Scientist: The target is the sulfurtransferase TusA from Alphaproteobacteria: MDEEVTILDATDLRCPLPVLRARKTLKDLPSGKFLDVFATDEAAPADFAAFCEETGHRLVKIAQNGKIYTIRLRRK

The starting binder is a nanobody: QLQLVESGGGLVQAGGSLRLSCTASGSFYNAGWFRQGPGKEREFVAYITYNSGTIYYADSVKGRFTISRDNAKNTLYLQMNSLKSEDTAVYYCAAVPLERPLQFVWGKGTRVTVSS

Modelled complex:
Amino acid sequence: MDEEVTILDATDLRCPLPVLRARKTLKDLPSGKFLDVFATDEAAPADFAAFCEETGHRLVKIAQNGKIYTIRLRRK
Amino acid sequence: QLQLVESGGGLVQAGGSLRLSCTASGSFYNAGWFRQGPGKEREFVAYITYNSGTIYYADSVKGRFTISRDNAKNTLYLQMNSLKSEDTAVYYCAAVPLERPLQFVWGKGTRVTVSS
């Protein structure tokens, strides 16, 4: 069930590192594949919204549970 | 290549306890537990970072579950107390391998069923 979703661990990273790591990881994914980013920086949701608007990758959803954000992106 | 094997799942009545174990074939960085309930997406349960040792819990399990690790045994644990029917799920161990940082490797899962 998870073989098509790559999960990037960006915990304890602060702006701009989660986005920079996601940008690099997305370049290695085929178009249409998902990337989940596991982050703890409170800026991550807004940063990824801006990143997706800039790049054309899709922001599929943002979930928060405790201090963990899970941000799902789809490679353009 | 890092391999993870979960154990300790089973059937338990609500209010009961279970302890899950995850044994790794080698050392790992950050690690945690995720779960997937019937008809749901995989969700975060508990996570422990390697360098700082910071522990994170999902809100729904805070105060009931405890994550720990034993680096000498390459083993991750999840103590689950005061279990509820909504905790019913397949529980997956996830760890970040030393040789490929930042991406999780997953175990095959262990089933936990909480009956009322």

Where do they meet, numbering each chain sequentially rather than by an antibody scheme?

Colleague: The site spans target strands carrying Ile7, Leu8, Asp9, Phe38, Asn65 and Ile68, with Thr11 and Asp12 in an adjoining loop and Arg21 on a helix. The nanobody uses its three variable loops, CDR1 to CDR3, and part of its framework. Every structure and outcome we discuss is a computed prediction, not an experimental measurement.

Scientist: The first round tries Y47V. Binder Tyr47, at the start of CDR2, hydrogen-bonds to target Asp9 and rests against Asp9, Thr11 and Phe38. Tell me whether the variant gains or loses affinity against our baseline, the starting design.

Colleague: It loses a great deal of predicted affinity. No reliable bound arrangement emerges, so I can only infer that valine is too short to replace the ring and its hydroxyl.

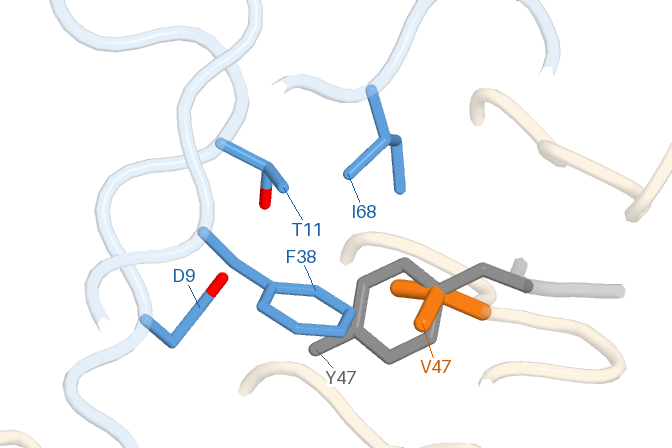
Y47V is shown with the old side chain in gray, the new one in orange, and target Asp9, Thr11, Phe38 and Ile68 in blue. These views use one predicted model apiece and draw its polar contacts as dashes; the description keeps to bonds found in a majority of the models.

Scientist: Next come Y56F and F104Y together. Binder Tyr56, just after CDR2, hydrogen-bonds to target Asp12 and touches Thr40, Lys67 and Ile68. Binder Phe104, in CDR3, pairs backbones with target Ile7 and contacts Ile7, Asp9 and Phe38. Would this be a step backward?

Colleague: Yes, predicted binding worsens sharply, and the binder's placement becomes uncertain. One edit removes a bonding hydroxyl, while the other adds one near hydrophobic surface. Either or both could be responsible.

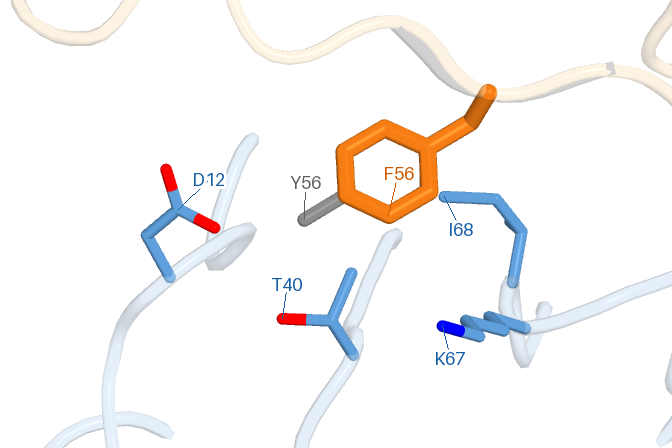
Y56F is shown with target Asp12, Thr40, Lys67 and Ile68, the variant laid onto the baseline's pose.

Scientist: Binder Val96, early in CDR3, sits against target Asp9. Can V96H be regarded as beneficial for engaging the target?

Colleague: No, it is predicted to be highly detrimental, with no dependable complex to inspect. Several binder residues already surround target Asp9, so there may be no room for a histidine ring.

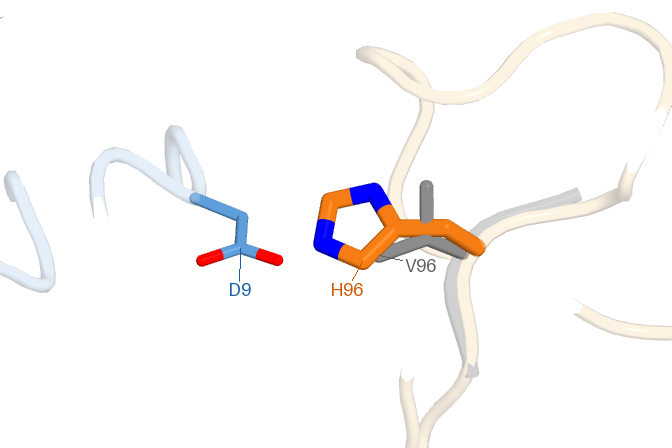
V96H is shown with target Asp9, the variant laid onto the baseline's pose.

Scientist: Y47D with Y56F changes the tyrosines that bond to target Asp9 and Asp12, respectively. In your opinion, does the pair push affinity up or down?

Colleague: Far down, in the prediction, and the docking is unresolved. Aspartate would put a negative charge near target Asp9, and phenylalanine cannot keep the bond to Asp12. This round cannot separate those possible costs.

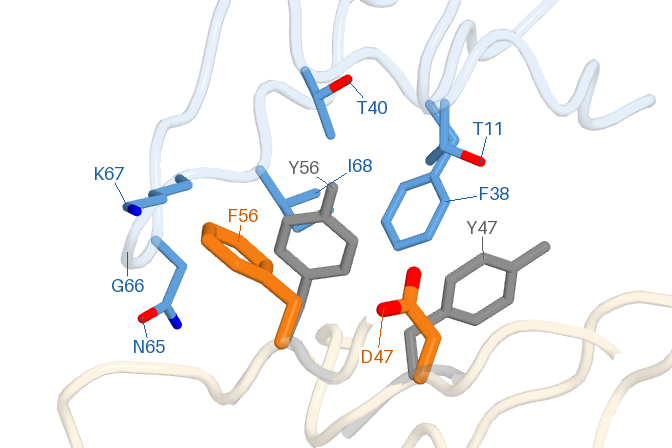
Y56F and Y47D are shown on the baseline's pose with target Thr11, Phe38, Thr40, Asn65, Gly66, Lys67 and Ile68.

Scientist: Y47M puts a long, flexible side chain where the ring meets target Asp9, Thr11 and Phe38. Is binding up, down or flat?

Colleague: Down steeply, as modelled, with no trustworthy placement. Methionine offers neither a flat ring nor a hydrogen-bond donor, which suggests that hydrophobic bulk alone is insufficient here.

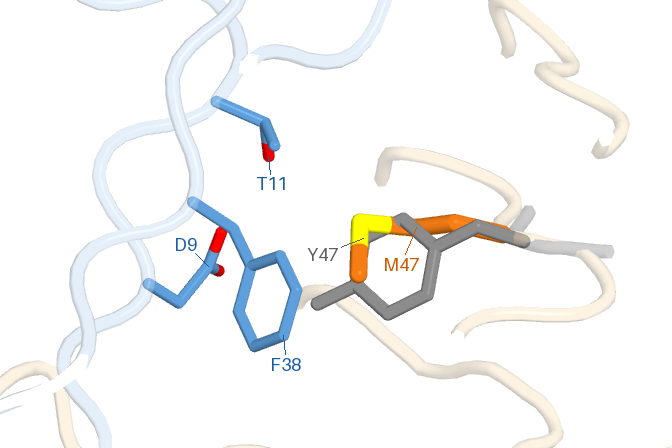
Y47M is shown with target Asp9, Thr11 and Phe38.

Scientist: Binder Glu99, in CDR3, has no lasting contact with the target. Is it correct to say that E99G outperforms the baseline?

Colleague: No, predicted performance is on par, and the edit is not kept. Glycine makes no lasting contact either. Binder Leu102 loses its contact with target Leu8, apparently at little cost.

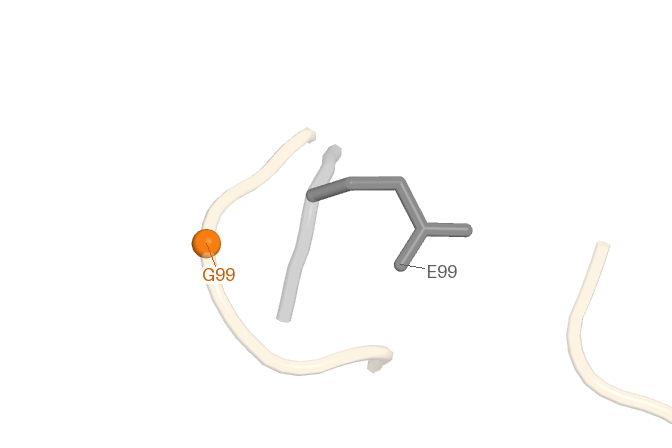
E99G is shown with no target residue close enough to draw.

Scientist: Binder Asn30, in CDR1, hydrogen-bonds to target Asp9 and Thr11. Tell me whether N30T gains or loses affinity.

Colleague: It is predicted to lose heavily, and its contacts cannot be assigned with confidence. Threonine is also polar, but its shorter, branched side chain probably cannot bridge both partners as the amide does.

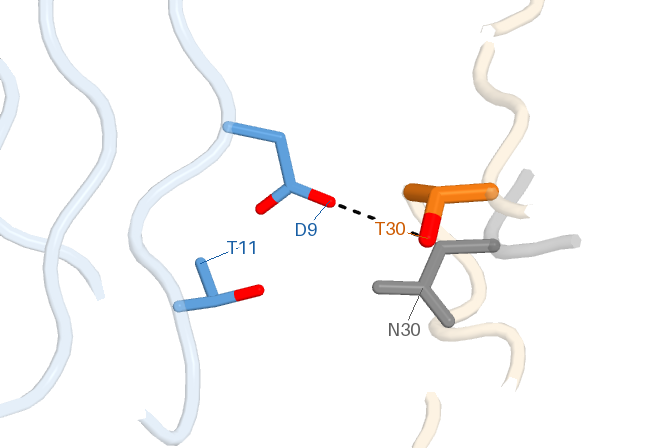
N30T is shown with target Asp9 and Thr11.

Scientist: This round combines Y47F, removing the hydroxyl that bonds to target Asp9, with Q103S, shortening a CDR3 residue that lies against target Thr6. Would that be a step backward?

Colleague: Yes, computed binding worsens greatly, without a convincing bound arrangement. Losing the hydroxyl is a plausible cause, but the smaller serine could contribute too. The starting design remains the baseline.

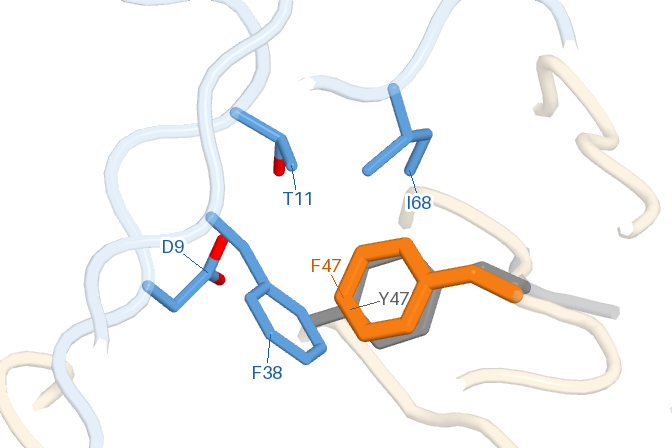
Y47F is shown with target Asp9, Thr11, Phe38 and Ile68.

Scientist: Q103L replaces that same glutamine beside target Thr6 with leucine. Can it be regarded as beneficial?

Colleague: Yes, it is predicted to be beneficial, and it becomes the baseline. Binder Leu103 keeps the contact with target Thr6 and adds Leu8. A nonpolar side chain likely suits the neighbouring leucine better than an amide does.

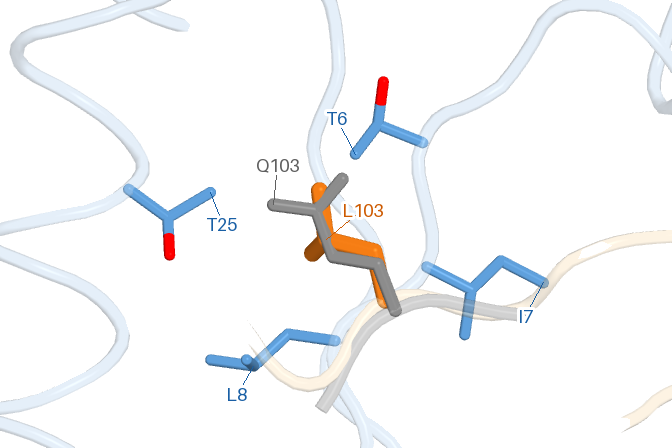
Q103L is shown with target Thr6, Ile7, Leu8 and Thr25.

Scientist: On that baseline, Y56S replaces the tyrosine that bonds to target Asp12 and covers Thr40, Lys67 and Ile68. Do you think it pushes affinity up or down?

Colleague: Down, by a large predicted margin. Binder Ser56 bonds to the backbone of target Asn65 and retains only Ile68 of the old contacts. Binder Thr49 and Ser52 also lose their bonds to target Asp12. Binder Tyr47 shifts its contacts toward target Thr11 and Ile68, and binder Trp106 picks up target Glu4, but these do not compensate. The tyrosine's reach seems to hold CDR2 in position.

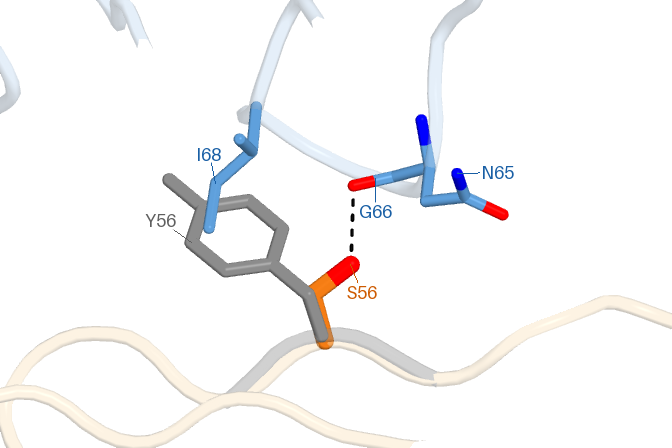
Y56S is shown with target Asn65, Gly66 and Ile68, the old binder laid onto the new pose.

Scientist: F104V shrinks the side chain lying on target Ile7, Asp9 and Phe38. Up, down or flat?

Colleague: Modelled binding is far down. Binder Val104 keeps the backbone bond and packing with target Ile7, but no longer reaches Asp9 or Phe38. Binder Phe44 also loses target Phe38, although binder Asn30 gains packing against target Asp9. The ring probably completes a hydrophobic cluster that backbone pairing cannot replace.

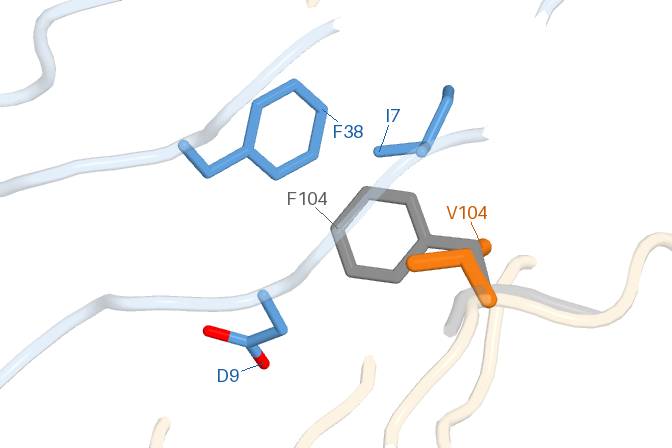
F104V is shown with target Ile7, Asp9 and Phe38.

Scientist: Now T49R and N51R, both in CDR2. Binder Thr49 hydrogen-bonds to target Asp12 in the baseline, while binder Asn51 has no persistent partner. Is it correct to say this variant outperforms the baseline?

Colleague: No, it is predicted to underperform. Binder Arg49 forms a salt bridge with target Asp12 and hydrogen-bonds to Thr11, while binder Arg51 stays unengaged. However, the bonds from binder Asn30 to target Thr11 and from binder Ser52 to target Asp12 disappear. Disturbing that network may outweigh the new charge pair, though neither edit is tested alone.

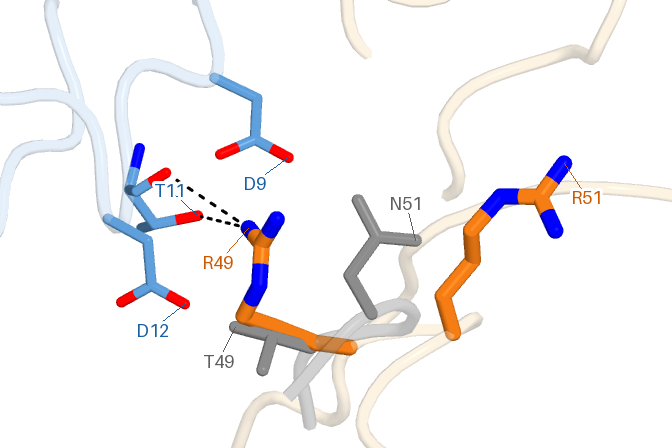
T49R and N51R are shown with target Asp9, Thr11 and Asp12.

Scientist: Y47L puts leucine in place of the tyrosine on target Asp9, Thr11 and Phe38. Tell me whether it gains or loses affinity.

Colleague: It loses much of its computed affinity. Binder Leu47 touches only target Thr11. Binder Asn30 gains packing against target Asp9, but binder Phe104 loses target Phe38. As with valine and methionine, the likely problem is that an aliphatic chain supplies neither the hydrogen bond nor the aromatic surface.

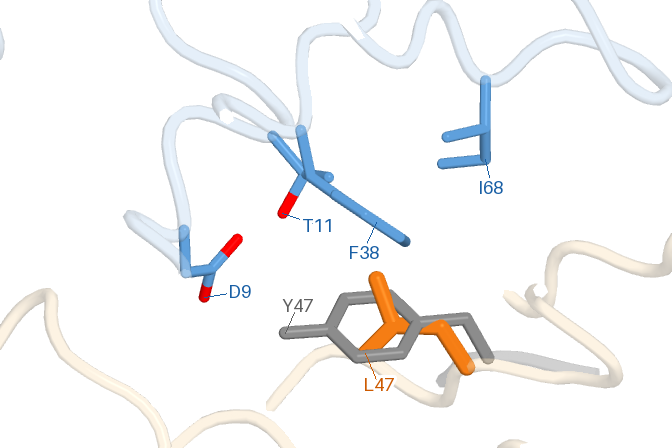
Y47L is shown with target Asp9, Thr11, Phe38 and Ile68.

Scientist: In the baseline, the only steady contact of binder Leu102, in CDR3, is a backbone-to-backbone hydrogen bond with target Asp9. Would L102P be a step backward?

Colleague: No, a predicted step forward, and it joins Q103L in the baseline. Binder Pro102 keeps the backbone bond and settles against target Leu8. Proline lacks a backbone NH, but its carbonyl can still accept a hydrogen bond, and its ring may steady the loop in the bound shape.

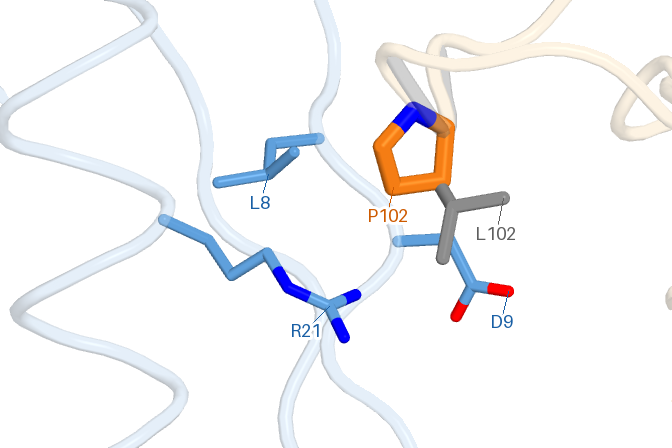
L102P is shown with target Leu8, Asp9 and Arg21.

Scientist: Next are Y29D in CDR1 and R100G in CDR3. Binder Tyr29 has no stable target contact, and binder Arg100 lies near target Arg21. Can the pair be regarded as beneficial?

Colleague: Yes, the prediction favors it, and both edits enter the baseline. Neither new residue holds on to the target, but binder Pro102 now touches target Arg21. Removing repulsion between the arginines may let the loop sit closer. Because the edits arrive together, neither can take sole credit.

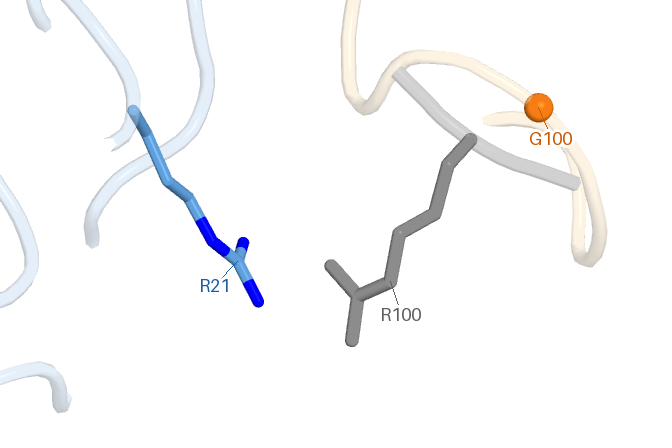
R100G is shown with target Arg21.

Scientist: Binder Tyr50, in CDR2, makes no sustained contact. What is your view on whether Y50K pushes affinity up or down?

Colleague: Neither direction, it seems from the prediction, so the baseline stands. Lysine finds no steady partner either, and its charge is presumably too far from the target's acidic residues to help.

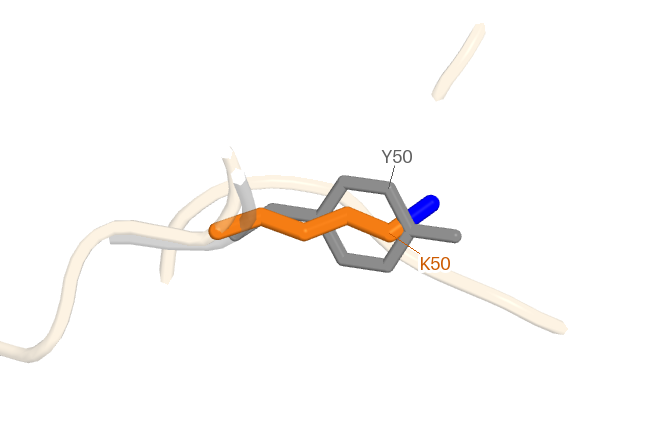
Y50K is shown with no target residue near enough to draw.

Scientist: N51S changes the neighbouring binder asparagine, also without a regular target contact. Is binding up, down or flat?

Colleague: Flat, as computed, and the edit is not carried forward. Serine likewise stays unengaged, so exchanging these small polar side chains probably changes little at the interface.

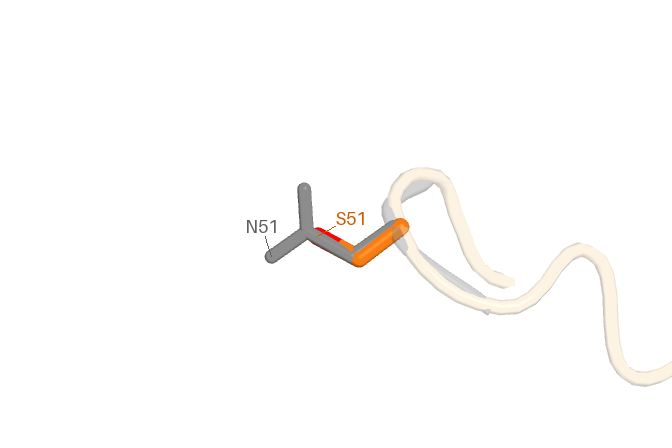
N51S is shown with no target residue within drawing range.

Scientist: Which design comes out best overall?

Colleague: The one carrying Y29D, R100G, L102P and Q103L. It is predicted to bind far better than the start, with a confidently modelled interface. Its sequence is: QLQLVESGGGLVQAGGSLRLSCTASGSFDNAGWFRQGPGKEREFVAYITYNSGTIYYADSVKGRFTISRDNAKNTLYLQMNSLKSEDTAVYYCAAVPLEGPPLFVWGKGTRVTVSS

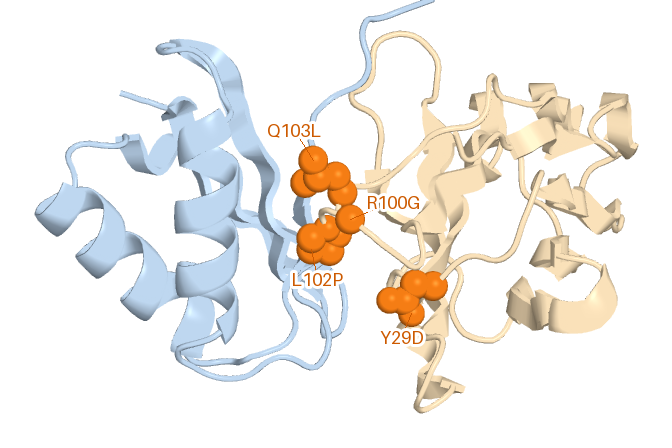
The final complex is shown with the target in pale blue, the binder in pale orange, and side chains that differ from the start as orange spheres.

Scientist: What does this target want from a binder?

Colleague: The predictions favor precise hydrogen bonding beside aromatic packing. On the binder, that means an amide at Asn30 for target Asp9 and Thr11, Tyr47 spanning target Asp9 and Phe38, and Tyr56 reaching target Asp12 while covering Ile68. Binder Phe104 supplies a ring against target Ile7 and Phe38, and compact valine is preferred to histidine at binder position 96.

They also favor a CDR3 that pairs backbones with target Ile7 and Asp9, with binder Pro102 and Leu103 presenting nonpolar surface to target Leu8. They argue against shrinking the central aromatics or swapping binder Asn30 for threonine. More tentatively, they discourage trading established hydrogen bonds for a salt bridge, or placing positive charge near target Arg21. The single edits at binder positions 50, 51 and 99, which lack steady contacts, leave predicted binding about where it is.